# A helical minibinder on a hydrogenase maturation protease

The surface this binder covers, on a hydrogenase maturation protease from Actinomycetota, is a largely nonpolar patch of helix bordered by loops. The binder is a 71-residue miniprotein that lays its second and third helices across it. All structures and changes in binding described here come from computation, and none is a laboratory measurement.

Target sequence: MANALIICIGNVARGDDGVAHAVGSRLSATTMDGVVVLSAVDLDVAMAFDVAHADLFVVVDAQRRTEPPVVIEPIPIGSSGRATGHGMDAPTLLALASSLYDRAPSRALIVSVAAPVMGHGVGLSPVAEAACEEATSVVIDVIAAEPHA

Starting binder sequence: MRYEGMTFEEFAEEVEEEIESGVVDYPEEFKELKQRLADLIEETEDERKRKKLLSLLRRLLKKRRRRIRRR

Predicted starting complex, target first:
């Protein structure tokens, strides 16, 4: 069971919407015991087992903005009731994980990353590149602050 | 509609059969079923039905994890 689960959401073929995947690649290159990094286009209920069994759960996601480069927020507690046909938001996944497995992480966070240019094509704008560097450091710091078992 | 024209009990029985018949080996059918169950859990207020739906989804996902581990 992983101490930390980091799920990086976005579509690399849509410009800055790939910024969270870039954060994920940098995190994976930094060998950290007990840390699992997953990259996907959308959150998926099949992730619920991993969410329920993590101590720290972090979702990294792009947001269309120039500033601030990184925002950290807790994932709201409780079911949102807003399942869509193609994906779910982090509060819904967390609630389903708890209902399915009677476990929850002690901390659950959304880390949003500045992603002003979401067009067709692979590649990050200079703003998103700088935000990616900062977000990677922030997530590493969050992981390092987690109590060890 | 909600249960595709069946009673809840009939729907649940059909889902059990799909899980046992190996729906997890068919990527698109698996994807649709897991999302359908997740949606129904969010829509359903009846605790008995909700618990049954959670049980079905848990079993579906467990069977998928066992298939991955055997590779």
């Amino acid at each position: 069971m992983a101490n930390a689960l980091i799920i990086c959401i976005g579509n690399v073929a849509r410009g800055d919407d790939g910024v969270a995947h870039a954060v994920g690649s940098r995190l994976s290159a930094t060998t950290m015991d007990g840390v699992v990094v997953l990259s996907a286009v959308d959150l998926d209920v099949a992730m619920a087992f991993d969410v329920a069994h993590a101590d720290l759960f972090v979702v990294v996601d792009a947001q269309r903005r120039t500033e601030p480069p990184v925002v950290i927020e807790p994932i709201p507690i409780g079911s949102s009731g807003r399942a869509t046909g193609h994906g779910m938001d982090a509060p819904t996944l967390l609630a389903l994980a708890s209902s399915l497995y009677d476990r929850a992480p002690s901390r659950a966070l959304i880390v949003s990353v500045a992603a002003p240019v979401m067009g067709h094509g692979v590649g990050l704008s200079p703003v998103a590149e700088a935000a990616c560097e900062e977000a990677t450091s922030v997530v590493i710091d969050v992981i390092a602050a987690e109590p060890h078992a | 509609m909600r249960y595709e024209g069946m009673t809840f009990e009939e729907f649940a029985e059909e889902v059990e059969e799909e899980i046992e018949s190996g729906v997890v080996d068919y990527p698109e059918e698996f994807k649709e079923l897991k999302q359908r169950l997740a949606d129904l859990i969010e829509e359903t207020e009846d605790e008995r039905k909700r618990k049954k739906l959670l049980s079905l989804l848990r079993r579906l996902l467990k069977k998928r994890r066992r298939r991955i581990r055997r590779r």

One target helix presents Val45, Ala46 and Phe49, with Asp44 just ahead of it. Another helical stretch supplies Thr92, Leu96, Ser99, Leu100 and Tyr101, and a loop carries Ala83, Thr84, Gly85 and Met88.

On the binder's helix 2, Lys34 forms a salt bridge with target Asp44 and joins Ala38 against target Val45. Binder Gln35 hydrogen-bonds to the backbone of target Thr84, Ile41 meets target Leu96, and Glu42 lies against target Ala83 and Thr92. From helix 3, Leu54, Leu57 and Arg58 gather around target Leu100, while Leu61 covers target Ala46 and Arg65 reaches target Phe49 and Tyr101.

Each trial modifies the working design, meaning the best one so far, and is compared with it.

## The edges near target Thr84 and Tyr101

In trial 1, changing binder Asp39 to Glu and Lys62 to Asp is predicted to strengthen binding. Position 39 only grazes target Ala83 and Thr84 with either side chain. Lys62 has no lasting partner, whereas Asp62 hydrogen-bonds to target Tyr101, whose hydroxyl is a natural donor for a carboxylate.

Binder Leu61 also picks up target Val45. In exchange, Ile41 loosens from target Leu96, Glu42 leaves target Thr92, and Arg58 loses a hydrogen bond to the backbone of target Leu100. The Asp62 bond is a plausible source of the gain, though the substitutions are not tested apart. Both enter the working design.

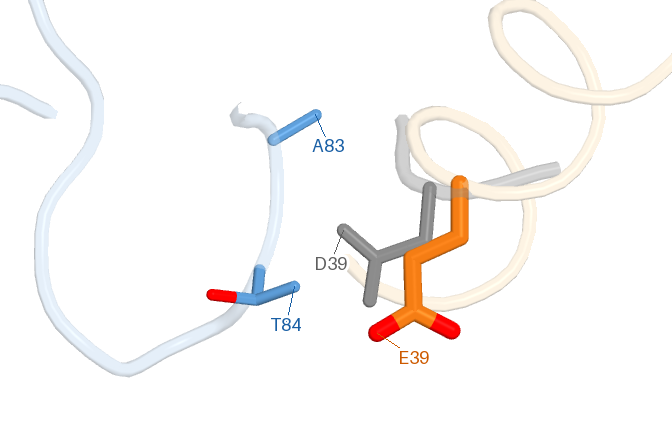
Binder Asp39 to Glu beside target Ala83 and Thr84, with the old side chain gray, the new one orange and target residues blue, as in all the close-ups. Each close-up shows one of several predicted models, with close polar atoms joined by dashes; a bond that most other predictions lack is treated as absent in the text.

## The binder's face over target Val45, Leu96 and Leu100

Trial 2 takes binder Leu54 to Phe and Leu61 to Met, and predicted affinity declines steeply. In the working design, Leu54 rests on target Ser99 and Leu100, and Leu61 on target Val45 and Ala46. The variant cannot be placed reliably on the target, so there are no new contacts to read. Both replacements are nonpolar, which suggests that shape matters here as well as hydrophobicity.

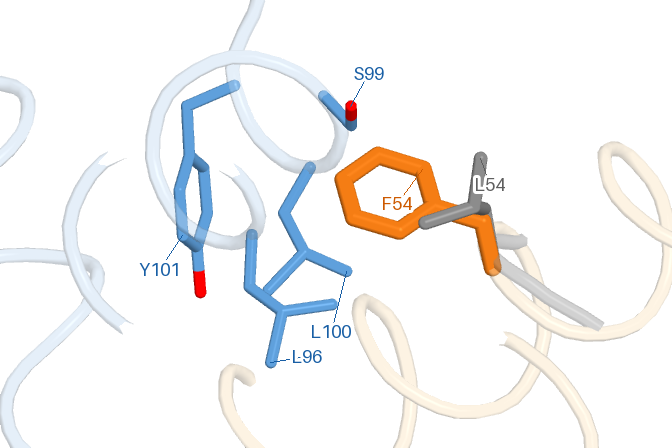
Binder Leu54 to Phe near target Leu96, Ser99, Leu100 and Tyr101, with the variant overlaid on the earlier design's pose.

If binder Glu42 goes to Met and Leu57 to Phe, as in trial 3, binding is expected to drop sharply. Glu42 skims target Ser79, Gly81, Ala83 and Leu96, while Leu57 sits against target Leu100. No dependable binding mode emerges. A ring may be too bulky for the place leucine fills, but Met42 could also be responsible.

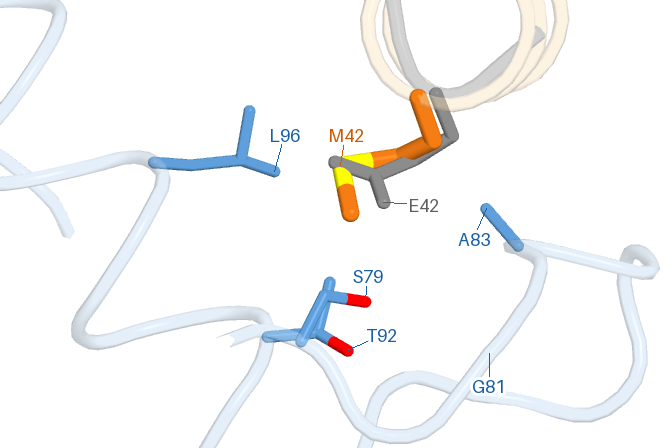
Binder Glu42 to Met among target Ser79, Gly81, Ala83, Thr92 and Leu96.

Trial 4 changes binder Glu42 to Lys and Arg58 to Phe, and what follows is a severe impairment of modelled binding. The position of the binder becomes uncertain. Arg58 normally lies along target Leu100 and Tyr101, a contact that a rigid ring may be unable to copy. The charge reversal at 42 is another possible cause.

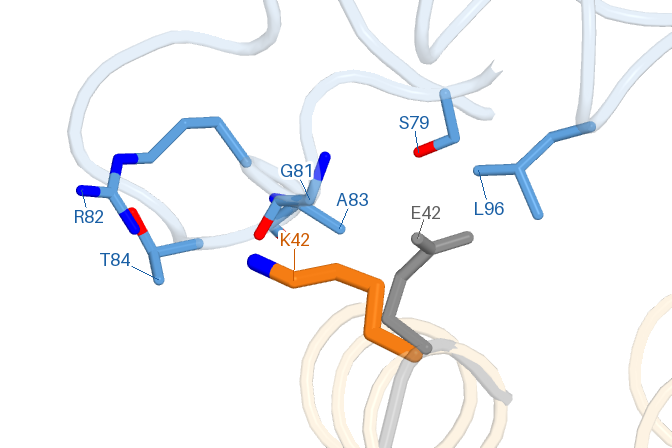
Binder Glu42 to Lys near target Ser79, Gly81, Arg82 and Ala83, superimposed on the earlier design's pose.

The trial 5 variant, with binder Leu61 to Ile and Arg65 to Lys, is predicted to bind far less avidly than the working design. Yet Ile61 still covers target Val45 and Ala46, and Lys65 keeps target Phe49 while adding a salt bridge to target Asp50. Binder Ile41 even regains target Leu96. The contacts do not explain the loss, a reminder that conservative substitutions and an extra salt bridge guarantee nothing.

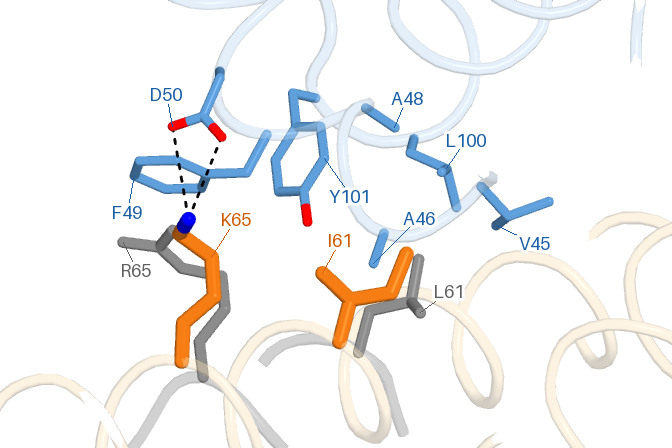
Binder Leu61 to Ile and Arg65 to Lys facing target Val45, Ala46, Phe49 and Asp50.

In trial 6, binder Ala38 to Glu with Leu61 to Phe greatly weakens computed binding and leaves no trustworthy pose. Ala38 lightly touches target Ala83 and Leu96, so a carboxylate there would probably find nonpolar surroundings. Phe61 would have to fit a ring where leucine meets target Val45 and Ala46. Either could be costly.

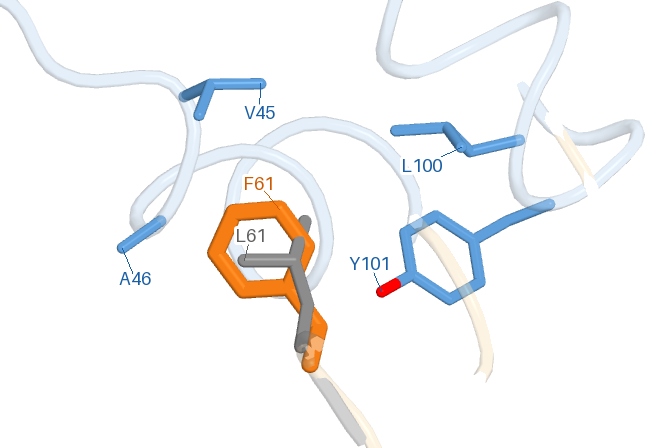
Binder Leu61 to Phe by target Val45, Ala46, Leu100 and Tyr101, shown in the earlier design's pose.

For trial 7, binder Leu57 to Ile and Arg65 to Asp, the prediction is a large decline, with no settled placement. Isoleucine branches closer to the backbone and may meet target Leu100 differently. Aspartate lacks the long chain that Arg65 lays on target Phe49, and it would bring negative charge near target Asp50.

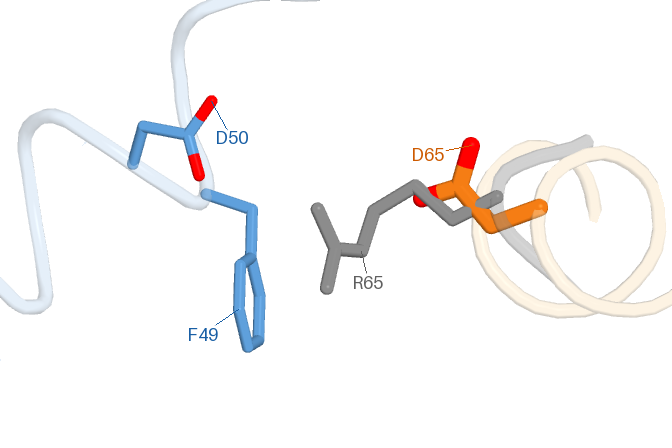
Binder Arg65 to Asp near target Phe49 and Asp50, overlaid on the earlier design's pose.

With binder Ile41 to Met and Glu42 to Gln in trial 8, predicted binding falls a long way. Ile41 only brushes target Leu96, and Glu42 is just as loosely engaged there and along the target loop. The variant has no reliable pose, and such light starting contacts offer little explanation.

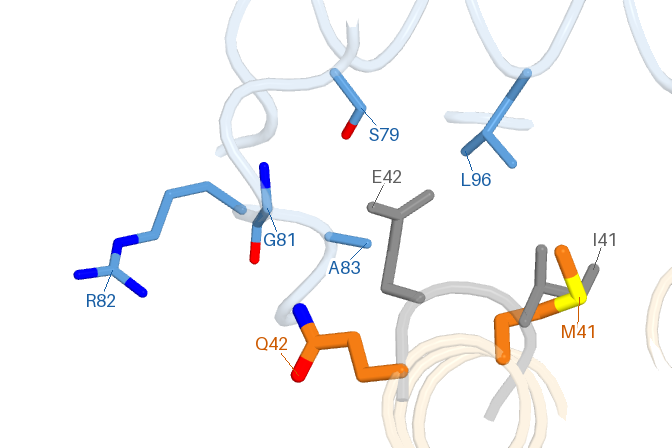
Binder Ile41 to Met and Glu42 to Gln near target Ser79, Gly81, Ala83 and Leu96, placed in the earlier design's pose.

Trial 9 changes binder Ala38 to Arg and Leu57 to Gly. Modelled binding is badly impaired and the arrangement of the complex is unresolved. Arginine puts a long, charged chain where a methyl group approaches target Ala83 and Leu96. Glycine removes the side chain that meets target Leu100 and may also destabilize helix 3.

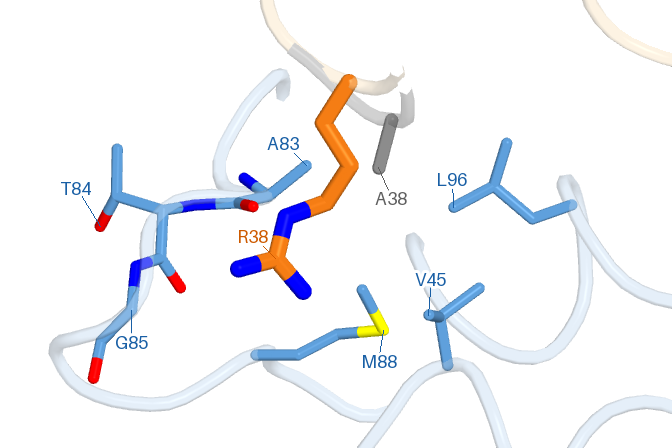
Binder Ala38 to Arg among target Val45, Ala83, Met88 and Leu96, superimposed on the earlier design's pose.

Binder Leu37 to Tyr with Glu42 to Met, in trial 10, is expected to bind much less well, again without a credible pose. Leu37 has no persistent target contact, so any harm from tyrosine may come through the binder's own packing. Met42 has now appeared in two unfavorable pairs, which raises suspicion without isolating it.

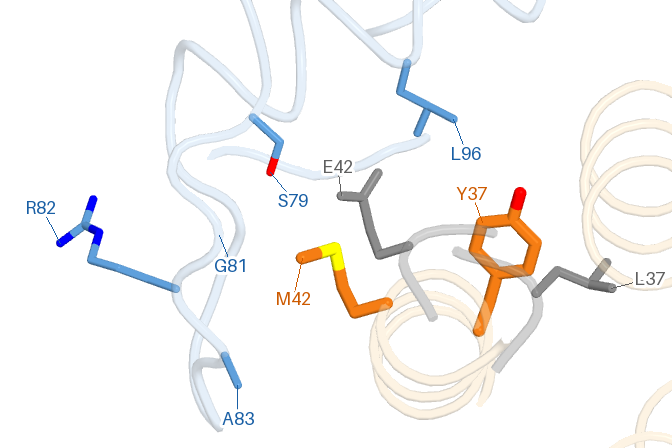
Binder Glu42 to Met and Leu37 to Tyr, with target Ser79, Gly81, Ala83 and Leu96.

In trial 11, binder Leu54 to Tyr and Leu61 to Met are predicted to weaken binding greatly, and the binder finds no definite position. As in trial 2, a ring replaces the leucine on target Ser99 and Leu100. Both trials also put Met61 over target Val45 and Ala46, so the rings cannot be blamed alone. The working design remains that of trial 1.

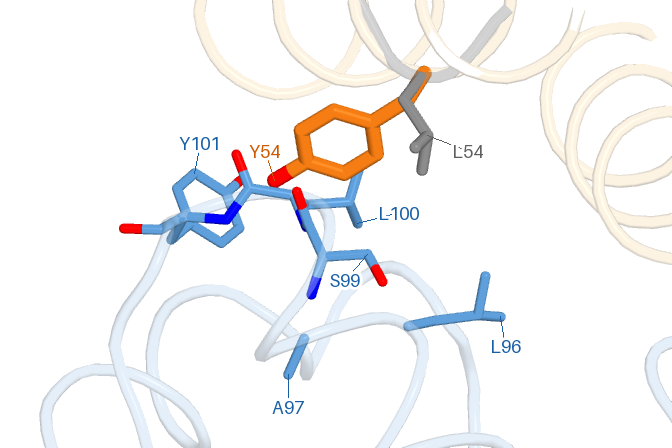
Binder Leu54 to Tyr near target Leu96, Ser99, Leu100 and Tyr101, overlaid on the earlier design's pose.

## Helix 2 along the target's Ala83 loop

Trial 12 takes binder Gln35 to Met and Arg69 to Ala, and predicted affinity improves. By this stage Gln35 merely skims target Ala83 and Gly85, and Met35 lightly touches Gly85 alone. Position 69 has no regular partner before or after. The contacts say little about the gain, though methionine may suit a spot where the amide no longer holds a hydrogen bond. Both substitutions are kept.

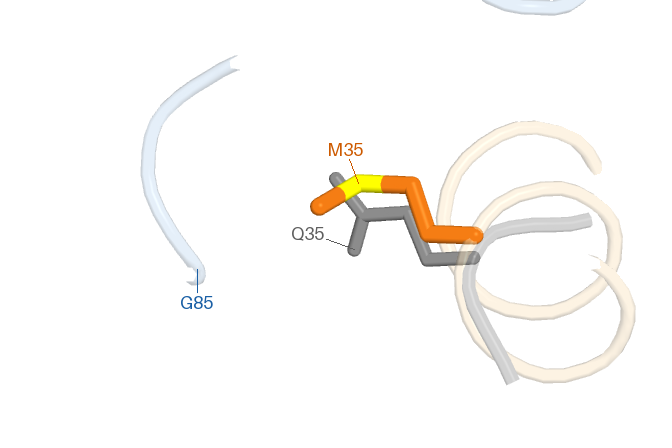
Binder Gln35 to Met beside target Gly85.

When binder Ala38 goes to Val and Glu42 to Ile in trial 13, computed binding goes up. Ala38 only grazes target Val45, Met88 and Leu96, whereas Val38 settles against Val45. Ile42 trades glutamate's glancing contacts with target Ser79, Thr92 and Leu96 for firm packing on target Ala83.

Compact, branched, nonpolar side chains seem to fill these spaces well. That would fit the poor showing of Glu and Arg at 38 and of Met, Lys and Gln at 42, although each came with a second substitution. Val38 and Ile42 join the working design and share the credit.

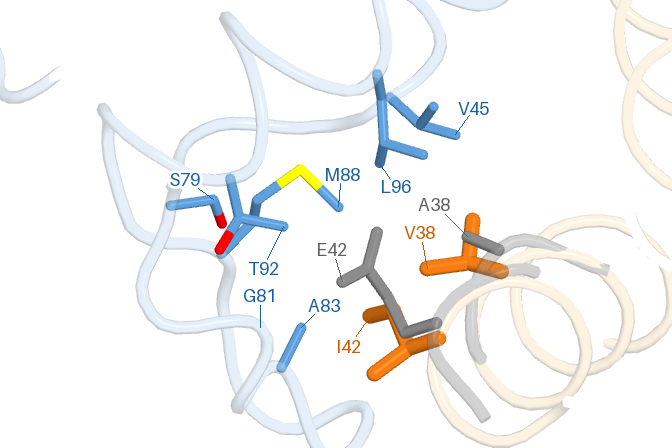
Binder Ala38 to Val and Glu42 to Ile among target Val45, Ala83, Met88, Thr92 and Leu96.

## Helix 1 and the loop that follows it

Trial 14 changes binder Ile19 to Leu and Tyr26 to Pro, and the modelled result is weaker binding. Neither position holds a target contact in either form, and binder Val38 actually gains target Leu96. The cost may lie within the binder, where proline removes an aromatic side chain and constrains a loop.

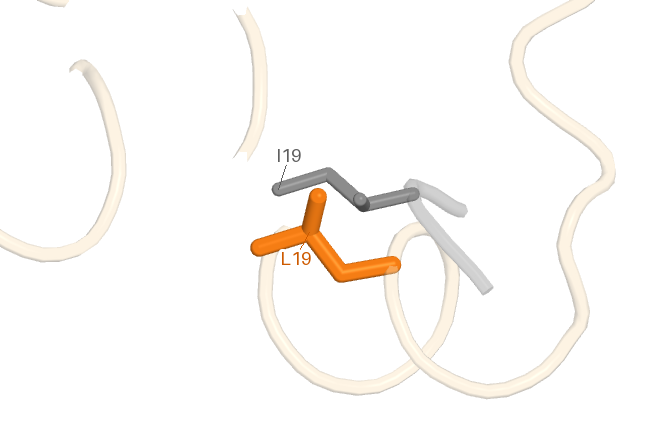
Binder Ile19 to Leu, with no target residue close enough to draw.

The trial 15 variant, binder Glu20 to Ala and Ser21 to Gly, is predicted to bind about as well as the working design. Both helix 1 positions stay clear of the target. Binder Val38 again reaches target Leu96, without evident benefit, and the pair is not kept.

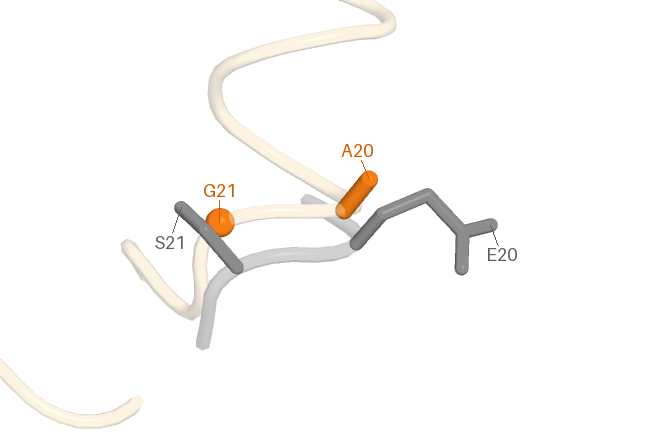
Binder Glu20 to Ala and Ser21 to Gly, with no target residue near enough to show.

## The helix 3 leucines and the periphery

In trial 16, binder Leu57 to Tyr and Leu61 to Pro are predicted to weaken binding drastically, leaving no believable pose. Tyrosine adds bulk where leucine meets target Leu100. Proline cannot donate a backbone hydrogen bond and probably distorts helix 3 just where it crosses target Val45 and Ala46.

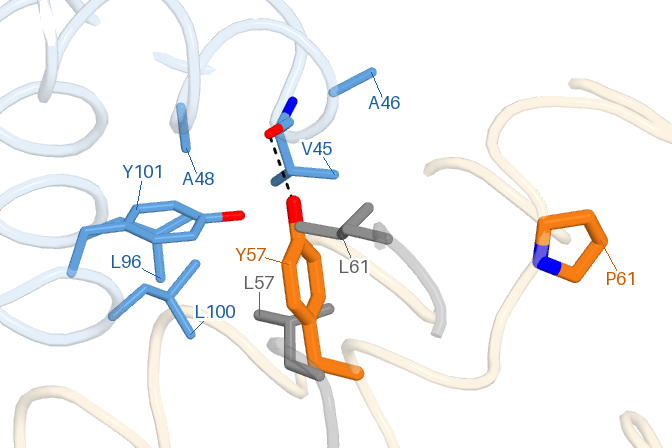
Binder Leu57 to Tyr and Leu61 to Pro facing target Val45, Ala46, Leu100 and Tyr101.

For binder Lys34 to Ala and Arg71 to Gln, trial 17, predicted affinity is essentially unchanged. Ala34 gives up the salt bridge with target Asp44 and keeps only a light touch on target Val45, while position 71 engages nothing either way. Binder Met35 gains target Ala83, and Val38 gains target Met88 and Leu96. Either this packing compensates or the salt bridge contributes little. The working design retains Lys34 and Arg71.

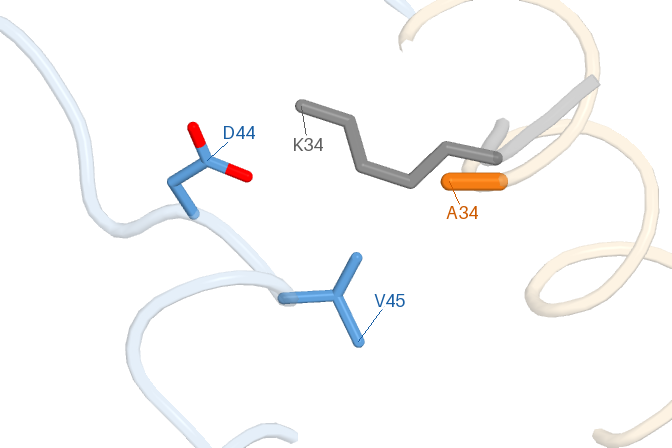
Binder Lys34 to Ala beside target Asp44 and Val45.

If binder Glu20 goes to Ala and Arg66 to Glu, as in trial 18, binding is expected to stay roughly flat. Neither position has a lasting target contact before or after, which may be why even a charge reversal passes unnoticed. Neither substitution is adopted.

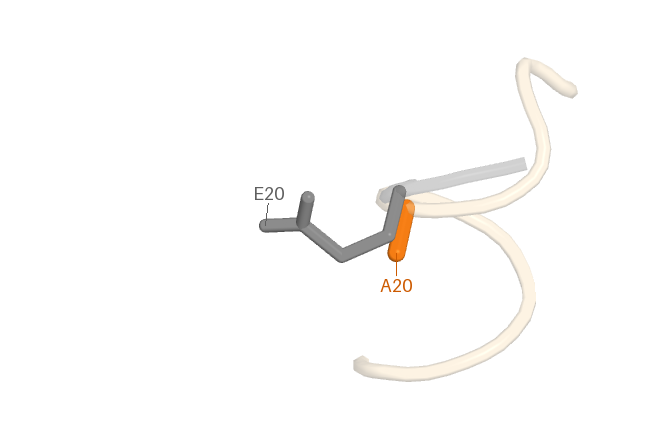
Binder Glu20 to Ala, with no target residue within drawing range.

## The interface as a whole

The best design is the one from trial 13. It carries Gln35 to Met, Ala38 to Val, Asp39 to Glu, Glu42 to Ile, Lys62 to Asp and Arg69 to Ala. It is predicted to bind far better than the starting design, with a confidently modelled interface.

Final binder sequence: MRYEGMTFEEFAEEVEEEIESGVVDYPEEFKELKMRLVELIIETEDERKRKKLLSLLRRLLDKRRRRIARR

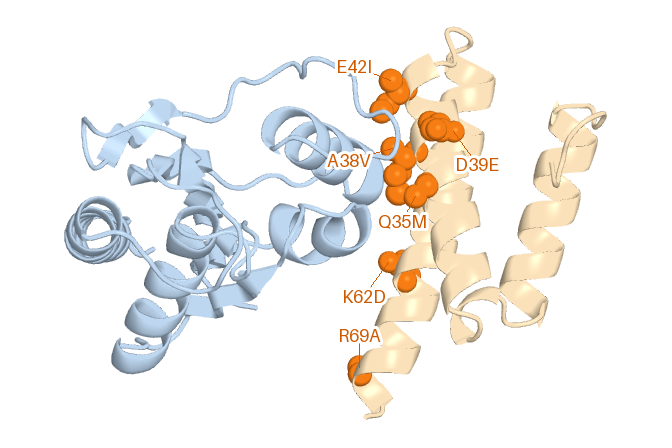
The final complex, with the target pale blue, the binder pale orange and side chains that differ from the start as orange spheres.

On helix 2, the predictions favor nonpolar side chains: compact Val38 on target Val45, Ile42 on target Ala83, and Met35 on target Gly85. Binder Lys34 pairs with target Asp44 but appears replaceable.

On helix 3, they favor leucine at 54 and 57 around target Leu100, and at 61 over target Val45 and Ala46. Beside these belong long-chained Arg58 on target Leu100 and Tyr101, Arg65 on target Phe49, and a hydrogen-bond acceptor, Asp62, for target Tyr101.

The predictions argue against aromatic rings at binder positions 54, 57, 58 and 61, glycine or proline in this stretch of helix, and charged side chains at 38. Even close relatives of the helix 3 leucines look risky. Since every substitution came in a pair, these preferences are inferences, but together they describe a target that favors closely fitted aliphatic side chains with a few polar contacts at the rim.